The starting design is a 72-residue minibinder whose two helices lie against a bacterial DUF86 domain-containing protein.

Target sequence: MPICAALLRGSEPLVDPSILLRRMSVIRHCLERLSSKEVLSEQEFLVDADAQDVVLRNLQVGVQAALDIALHVVRDENWQLPGASTGTFDILAQRNVISQDLADRLRLAVQMRNLLVHAYEAIDMRRVFRAYRDSAQDLDLFGKAIAQYFRL

Starting design: SEELRRLEERLVRAQKEASKLDDRVEKAKARAIREGSEEAEEESERLMVELEEVTDEIIALIIALYRARQAQ

Folding the sequences together gives this model.
């Protein structure tokens, strides 16, 4: 058995792996949908309503699933409770589940998702196109980090 | 145009609903963390499904408005 994050933790995890696996499958599905649109140029994306729908929907769903995983982990492991939902990624970084750089980028992804819900600023499809590949990469890194830490 | 106004009104209503649901989801997640109960977890998950449904409508409306503006 290779050395894994469990040796660094010093004890067995408390979180129910089935909760993590269900939400990780949501992230994986979102990544598959997002990757199907990576061949589009910016110009093609700006005129393709179906691609815009796929990207916006799967970014929002994937980001929410990542946040839900983080909250379940923090709760079930009895780690410090956050003051706000985006603070859970910082707790995961403090516990070396993810890097601080990844936690910072996921926090920004949550803020973008919140713009969709509140509509305080107009959504710019060019900004969506330019950001979504990086956001998808961050979701992929998050899912892999969770799987590695919890031996899933 | 009338179509643009209708889409904008629907978007505003959906965003108000999503904002209320988002507040409820935040509270339900905080309660689930604090209490750790299956009931609090189920409430959080139910509210998340409702928010996803409203968010799907919001995304469709944003795209419809974007297309309608390009058609003028």
């Amino acid at each position: 058995m290779p050395i894994c994050a469990a040796l660094l933790r010093g004890s067995e995890p408390l979180v129910d792996p089935s909760i993590l696996l269900r939400r990780m499958s949501v992230i994986r599905h979102c990544l598959e949908r997002l990757s199907s649109k990576e061949v589009l140029s910016e110009q093609e994306f700006l005129v393709d309503a179906d691609a815009q729908d796929v990207v916006l929907r799967n970014l929002q769903v994937g980001v929410q699933a990542a946040l839900d995983i983080a909250l379940h982990v923090v709760r079930d492991e009895n780690w410090q409770l956050p003051g706000a939902s985006t603070g859970t990624f910082d707790i995961l970084a403090q516990r070396n589940v993810i890097s601080q750089d990844l936690a910072d980028r996921l926090r920004l992804a949550v803020q973008m998702r919140n713009l969709l819900v509140h509509a305080y600023e107009a959504i710019d499809m060019r900004r969506v196109f330019r950001a979504y590949r990086d956001s998808a990469q961050d979701l992929d890194l998050f899912g892999k980090a969770i799987a590695q830490y919890f031996r899933l | 145009s009338e179509e643009l106004r209708r889409l904008e009104e629907r978007l505003v209503r959906a965003q108000k609903e999503a904002s209320k649901l988002d507040d409820r989801v935040e509270k339900a997640k905080a309660r689930a963390i604090r209490e750790g109960s299956e009931e609090a977890e189920e409430e959080s998950e139910r509210l998340m499904v409702e928010l996803e449904e409203v968010t799907d409508e919001i995304i469709a409306l944003i795209i419809a408005l974007y297309r309608a503006r390009q058609a003028q």

The binder's first helix runs from the target's His118 and Ala119 past Ser85 to Arg75 and Leu81. Its second follows the target's Gln64, Gln60 and Arg57 toward Leu46 and Met125. Nothing here has been tested in an assay: all structures and binding effects are computed.

Mutations and headings refer to the binder. Each variant is built on, and compared with, the best design so far, called the reference.

## Asp56 to asparagine

Does D56N reduce the binder's affinity for the target? Prediction: yes, affinity seems to decrease.

The binder's Asp56, on the second helix, forms a salt bridge with the target's Arg57. Asparagine has nearly the same shape but no charge, and the variant cannot be placed reliably. That suggests the charge matters.

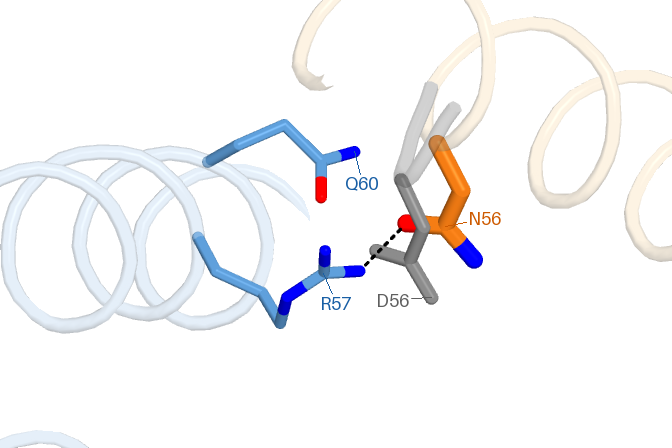
D56N near the target's Arg57 and Gln60, with the old side chain gray, the new one orange and target residues blue. These views use one predicted model apiece and draw its polar contacts as dashes; only those that persist from model to model count as bonds in the text.

## Ser19 to proline

Would S19P strengthen the binder's grip? Prediction: no, it weakens the grip.

On the first helix, Ser19 hydrogen-bonds to the target's His118. Proline removes the hydroxyl and tends to kink helices. Either could explain why the model finds no convincing arrangement.

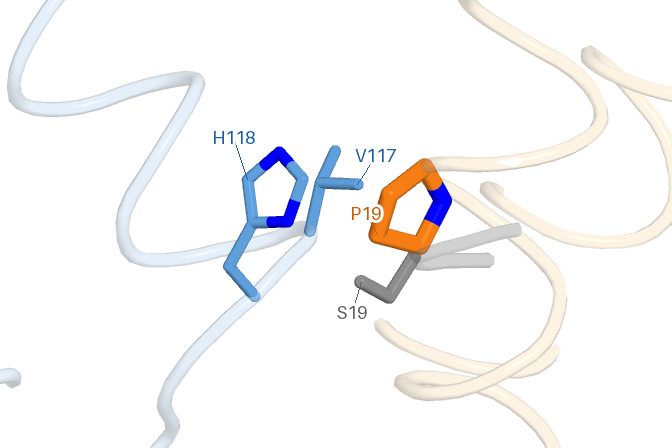
S19P beside the target's Val117 and His118.

## Glu41 to tyrosine

Does the E41Y variant enhance binding? Prediction: no, binding is essentially unaltered.

Glu41, early in the second helix, pairs with the target's Arg75. Tyrosine instead packs against Arg75 and neighboring His72, and hydrogen-bonds to the histidine. Elsewhere, the binder's Gln15 loses touch with the target's Ala119. The gains and losses appear to cancel.

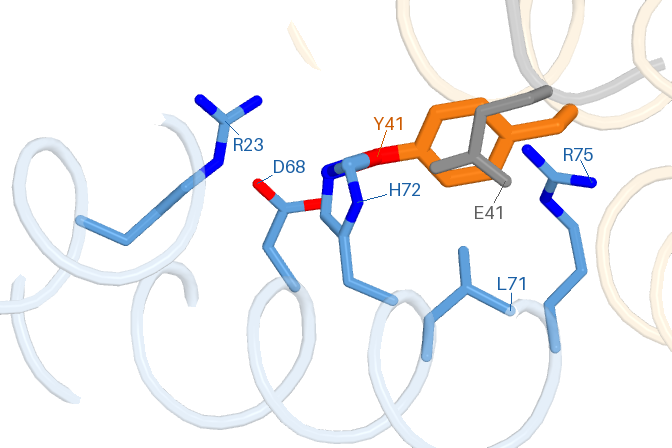
E41Y near the target's His72 and Arg75, with the old binder laid onto the new pose.

## Asp56 to leucine

Does D56L lower affinity? Prediction: yes, affinity seems to fall.

Leucine offers only a greasy surface to the target's Arg57, and the pose becomes uncertain. With both polar and hydrophobic neutral replacements faring worse, the salt bridge looks like this position's real contribution.

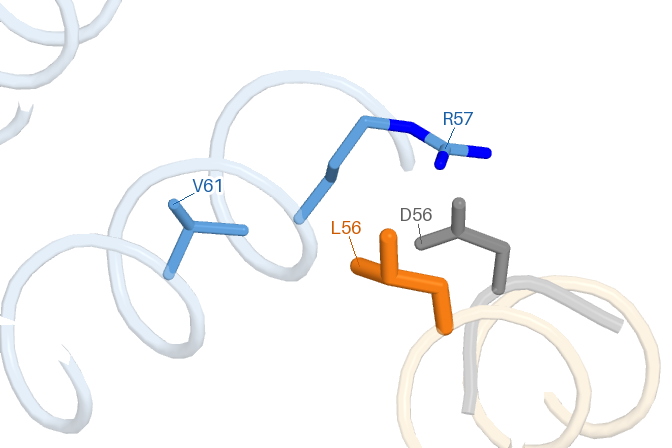
D56L near the target's Arg57 and Val61.

## Ile63 and Tyr66

Would I63G/Y66L tighten the binder's hold? Prediction: no, it loosens it.

Late in the second helix, Ile63 rests on the target's Ala49, Gln52, Asp53 and Leu56. The binder's Tyr66 packs against the target's Gln52 and Met125 and hydrogen-bonds to its Leu46 backbone. Both mutations remove bulk, glycine also destabilizes helices, and no dependable pose emerges. Either could be responsible.

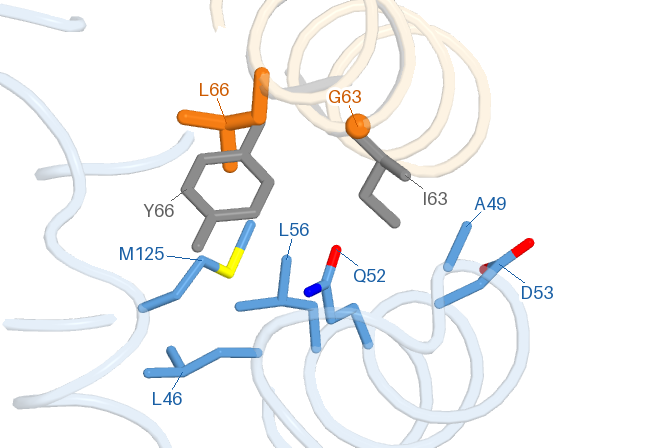
I63G/Y66L laid onto the earlier pose, near the target's Leu46, Ala49, Leu56 and Met125.

## Ile33 to aspartate

Does the I33D variant improve binding? Prediction: no, binding is about the same.

At the end of the first helix, Ile33 packs against the target's Arg75 and Leu81. Aspartate trades this for a salt bridge to Arg75, while the binder's Ile58 picks up the target's Val117. Arginine's greasy stem and charged tip may explain why either partner serves.

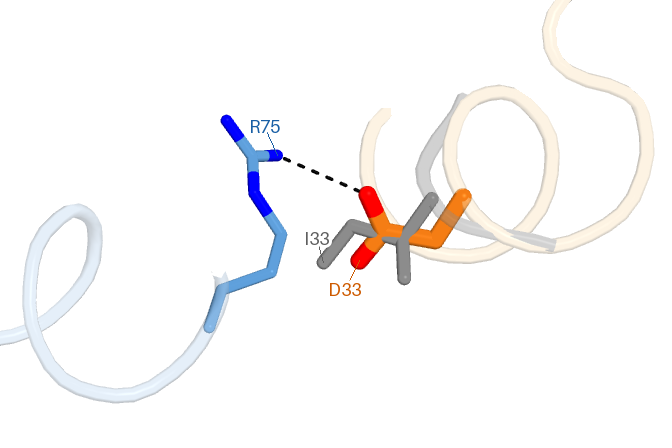
I33D beside the target's Arg75, with the old binder laid onto the new pose.

## Gln15 to alanine

Does Q15A reduce affinity? Prediction: yes, it seems to drop.

Gln15 reaches from the first helix to Ala119 in a target loop. Alanine is probably too short to bridge that gap, and the model no longer settles on a placement.

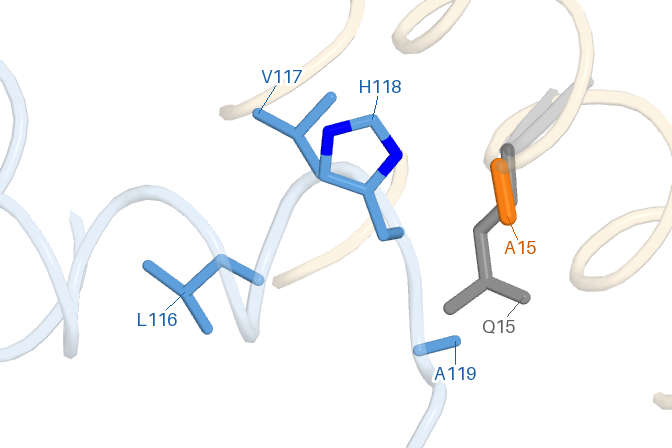
Q15A laid onto the earlier pose, near target residues Leu116 to Ala119.

## Asp22 and Met48

Would D22I/M48Y strengthen the grip? Prediction: no, binding stays roughly where it was.

The binder's Asp22 forms a salt bridge with the target's Arg113, and its Met48 lies against the target's Gln64. The variant sits differently: Ile22 meets the target's His118, while Tyr48 packs on the target's Glu121 and hydrogen-bonds to its backbone. This says little about what the original pose tolerates, and the starting design remains the reference.

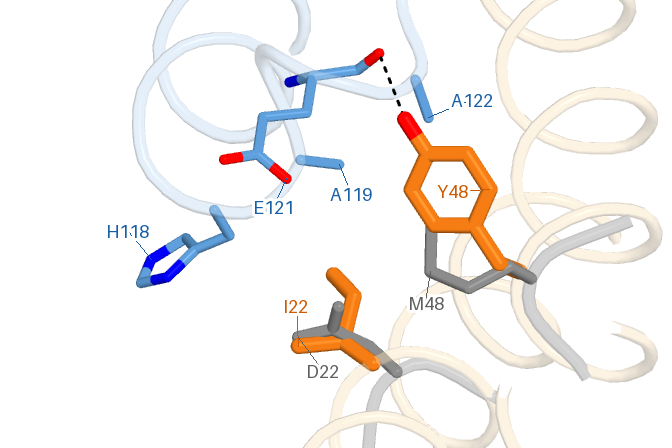
D22I/M48Y near the target's His118 and Glu121, with the old binder laid onto the new pose.

## Thr55 to valine

Does the T55V variant enhance binding? Prediction: yes, by a large margin.

Midway along the second helix, Thr55 packs against the target's Gln60. Valine swaps a hydroxyl for a methyl, keeping that contact and adding the target's Val117. The binder's Ile58 also reaches Val117, and its Tyr66 meets the target's Ile123. A fully nonpolar side chain plausibly seats better beside this hydrophobic patch. T55V becomes the reference.

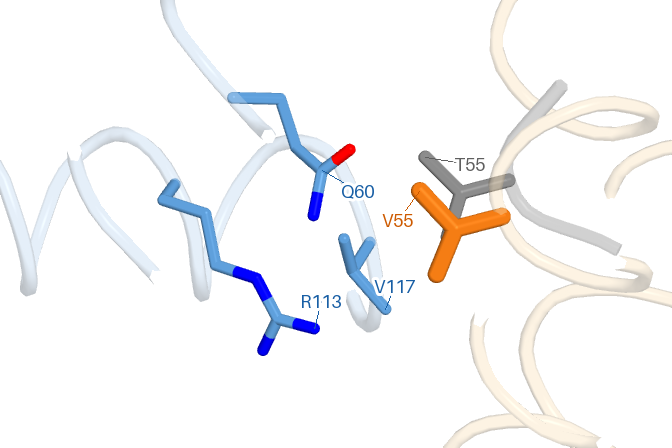
T55V among the target's Gln60, Arg113 and Val117.

## Gln15 to histidine

Does Q15H cost the binder affinity? Prediction: no, affinity seems steady.

In the new reference, Gln15 hydrogen-bonds to the target's backbone at Leu116, Ala119 and Tyr120. Histidine keeps the Leu116 bond and still packs against the loop. The binder's Val55 and Ile58 lose the target's Val117, but its Ile33 and Ile59 gain packing, which may compensate. The reference keeps glutamine.

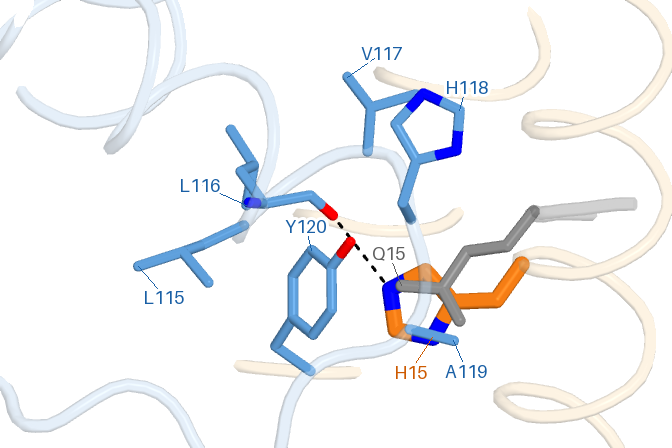
Q15H against target residues Leu115 to Tyr120.

## Gln15, Asp56 and Tyr66

Would Q15Y/D56I/Y66Q strengthen the binder's hold? Prediction: no, it weakens it sharply.

These mutations replace the amide that bonds to the target's loop, remove the charge facing its Arg57, and take an aromatic ring off its Gln52, Ile123 and Met125. No trustworthy pose results. The lost charge fits the earlier results at position 56, but the blame cannot be divided.

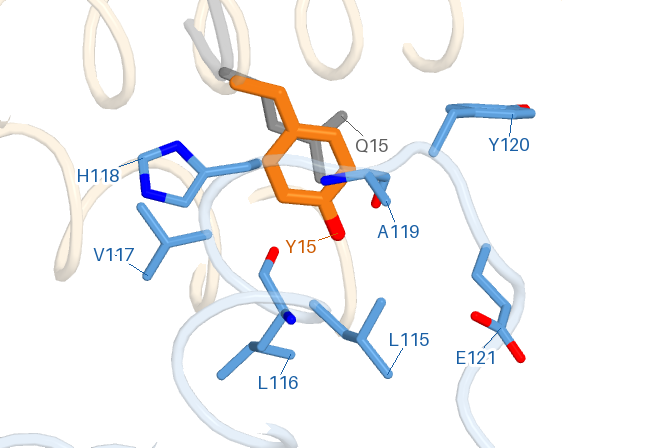
Q15Y laid onto the earlier pose, near target residues Leu115 to Glu121.

## Ile62 to threonine

Does the I62T variant improve binding? Prediction: yes, it enhances binding.

On the second helix, Ile62 packs against the target's Leu116 and Ile123, which the smaller threonine only grazes. On the first helix, Leu11 gains the target's Glu121 and Ala122, and Gln15 bonds to the Glu121 backbone. Some contacts go, including the bond from the binder's Ser19 to the target's His118. Less bulk may let the first helix settle against the loop, though the contacts leave this open. I62T is carried forward.

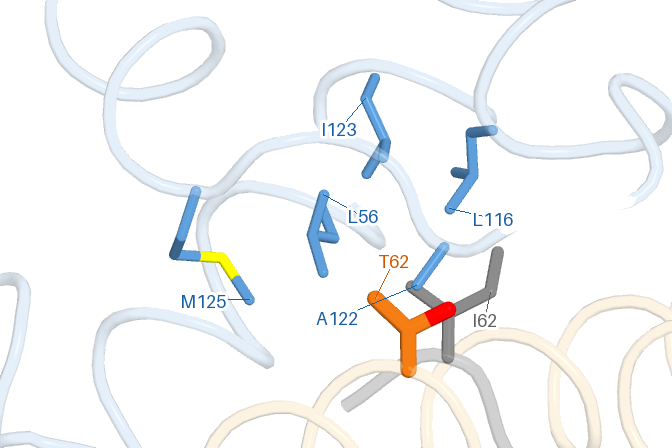
I62T near the target's Leu56, Leu116, Ile123 and Met125.

## Lys29 and Val55

Does K29Q/V55A reduce affinity? Prediction: yes, affinity seems to fall steeply.

The binder's Lys29, on the first helix, forms a salt bridge with the target's Asp68, and its Val55 rests on the target's Gln60. Glutamine drops the charge, alanine shrinks the packing surface, and the placement becomes unreliable. Either loss could drive the result.

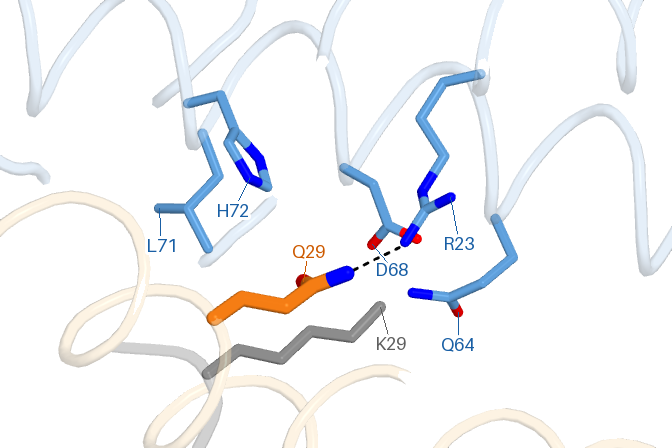
K29Q near the target's Gln64, Asp68 and Leu71.

## Gln15 to threonine

Would Q15T firm up the grip? Prediction: no, it weakens it greatly.

Gln15 now hydrogen-bonds to the target's backbone at Leu116, Tyr120 and Glu121. Threonine is polar but short, and yields no convincing pose. Since alanine also lost ground while histidine held it, the position seems to need reach as well as a hydrogen-bonding group.

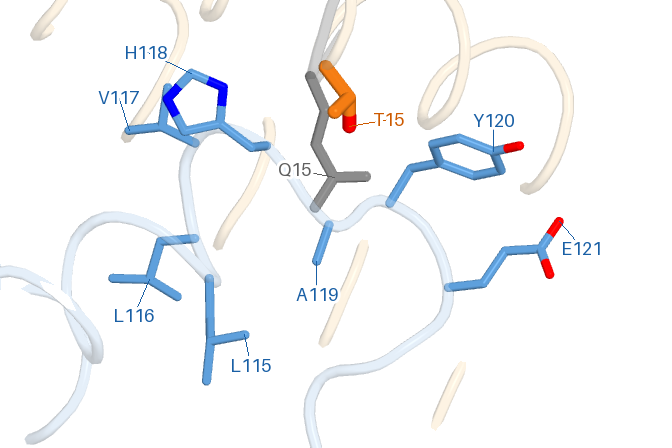
Q15T beside target residues Leu115 to Glu121.

## Lys16 and Ile59

Does the K16F/I59L variant enhance binding? Prediction: no, it reduces binding substantially.

The binder's Lys16 lies against the target's Tyr120, and its Ile59 nestles among the target's Asp53, Leu56, Arg57 and Leu116. Phenylalanine might crowd the loop, or leucine's different branching might fit the hollow poorly. Without a reliable pose or separate variants, both remain guesses.

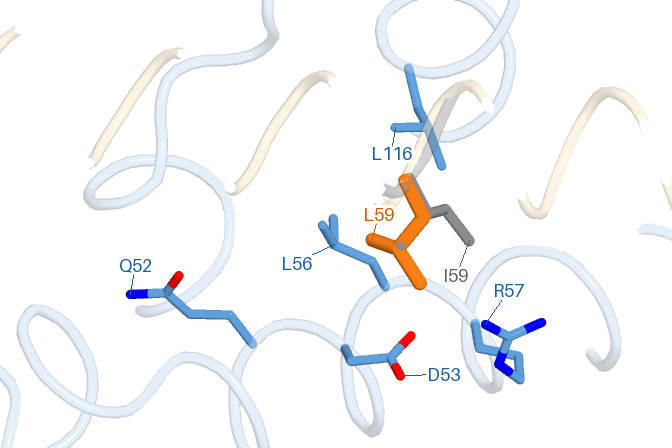
I59L laid onto the earlier pose, near the target's Asp53, Leu56, Arg57 and Leu116.

## Ala30 and Glu52

Does A30M/E52N lower affinity? Prediction: no, affinity seems to increase.

Late in the first helix, Ala30 only brushes the target's Arg75, whereas methionine reaches the target's Pro82, Ala84 and Ser85. The binder's Glu52 has no lasting contact, and asparagine just skims the target's Gln60. The binder's Ser19 regains its bond to the target's His118, and its Glu26 bonds to the target's Ser85 backbone. Methionine's packing is a plausible contributor, but neither mutation is tested alone. Both join the reference.

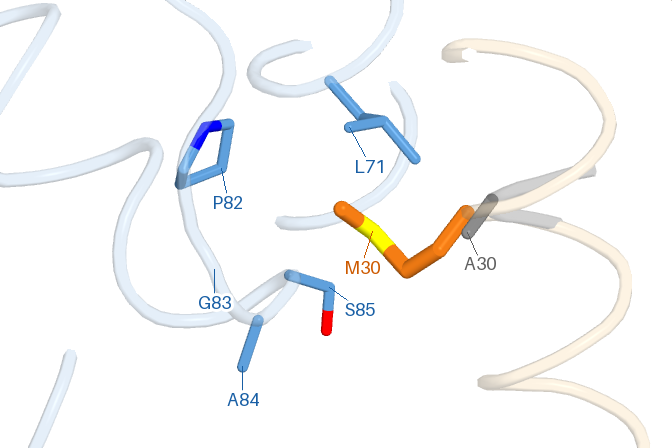
A30M near the target's Pro82, Ala84 and Ser85, with the old binder laid onto the new pose.

## Arg31, Met48 and Tyr66

Would R31K/M48E/Y66F strengthen the grip? Prediction: yes, it strengthens binding.

Neither arginine nor lysine at binder position 31 holds a steady contact. Phenylalanine at 66 preserves tyrosine's packing on the target's Leu46 and Met125. Glutamate at 48 gives up methionine's contact with the target's Gln64 and sits near its Asp68, a normally unfavorable pairing of like charges. The binder's Ile33 gains a backbone hydrogen bond to the target's Arg75, while its Met30 loses the target's Pro82 and Ala84. These contacts do not clearly explain the gain. All three mutations are kept.

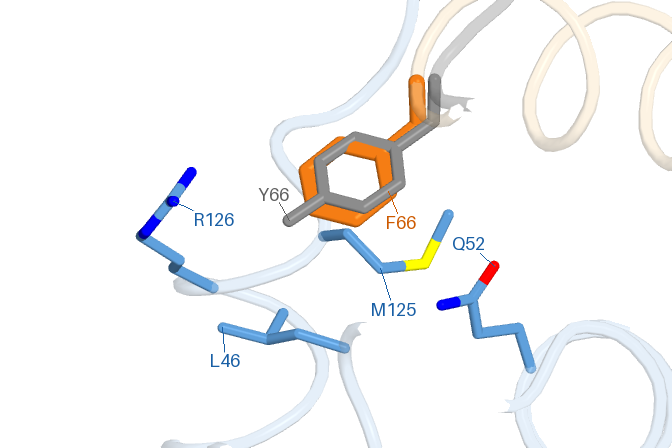
Y66F near the target's Leu46, Gln52, Met125 and Arg126.

## Gln15 and Val55

Does the Q15Y/V55T variant enhance binding? Prediction: no, it reduces binding dramatically.

The binder's Tyr15 packs along the target's loop and keeps a bond to the Glu121 backbone, but loses glutamine's bonds to Leu116 and Tyr120. The binder's Thr55 still meets the target's Gln60, yet reverses a mutation that earlier gave a large predicted gain. Both could contribute, and new packing elsewhere apparently does not compensate. The reference stands.

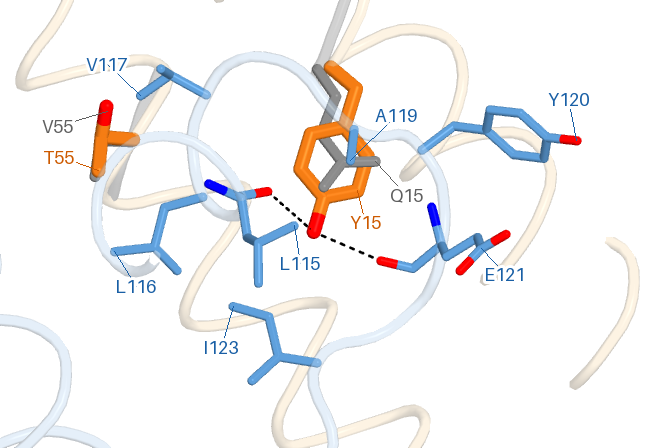
Q15Y/V55T near the target's Leu116, Val117, Tyr120 and Glu121.

## What this target wants

The best design carries A30M/R31K/M48E/E52N/T55V/I62T/Y66F. It is predicted to bind far better than the start, with a confidently modelled interface.

Final design: SEELRRLEERLVRAQKEASKLDDRVEKAKMKAIREGSEEAEEESERLEVELNEVVDEIIALTIALFRARQAQ

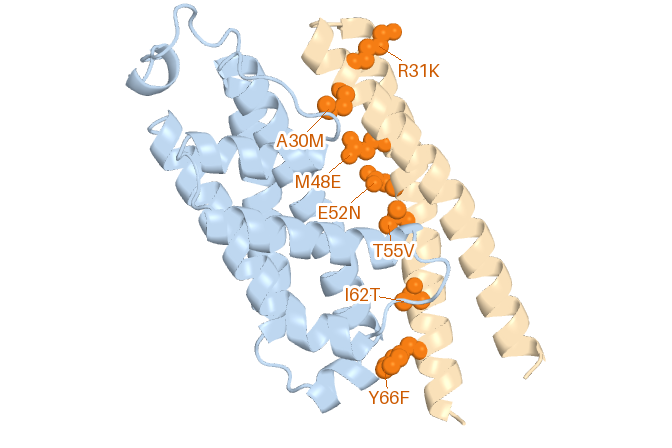
The final complex, with the target pale blue, the binder pale orange and side chains that differ from the start as orange spheres.

On the binder's first helix, the predictions favor a long hydrogen-bonding side chain at 15, glutamine or histidine, facing the target's backbone from Leu116 to Glu121. Ser19 holds the target's His118. The final pose also pairs the binder's Asp22, Glu26 and Lys29 with the target's Arg113, Ser85 and Asp68, respectively, though none is tested alone.

On the second helix, they favor nonpolar valine at 55, a negative charge at 56 for the target's Arg57, and threonine over isoleucine at 62. Ile59, Ile63 and an aromatic ring at 66 supply packing, with evidence only from combined mutations. Binder positions 33 and 41, around the target's Arg75, appear more forgiving.

The predictions argue against shortening binder residue 15, putting proline at 19, neutralizing 56, or stripping bulk from 63 and 66 together.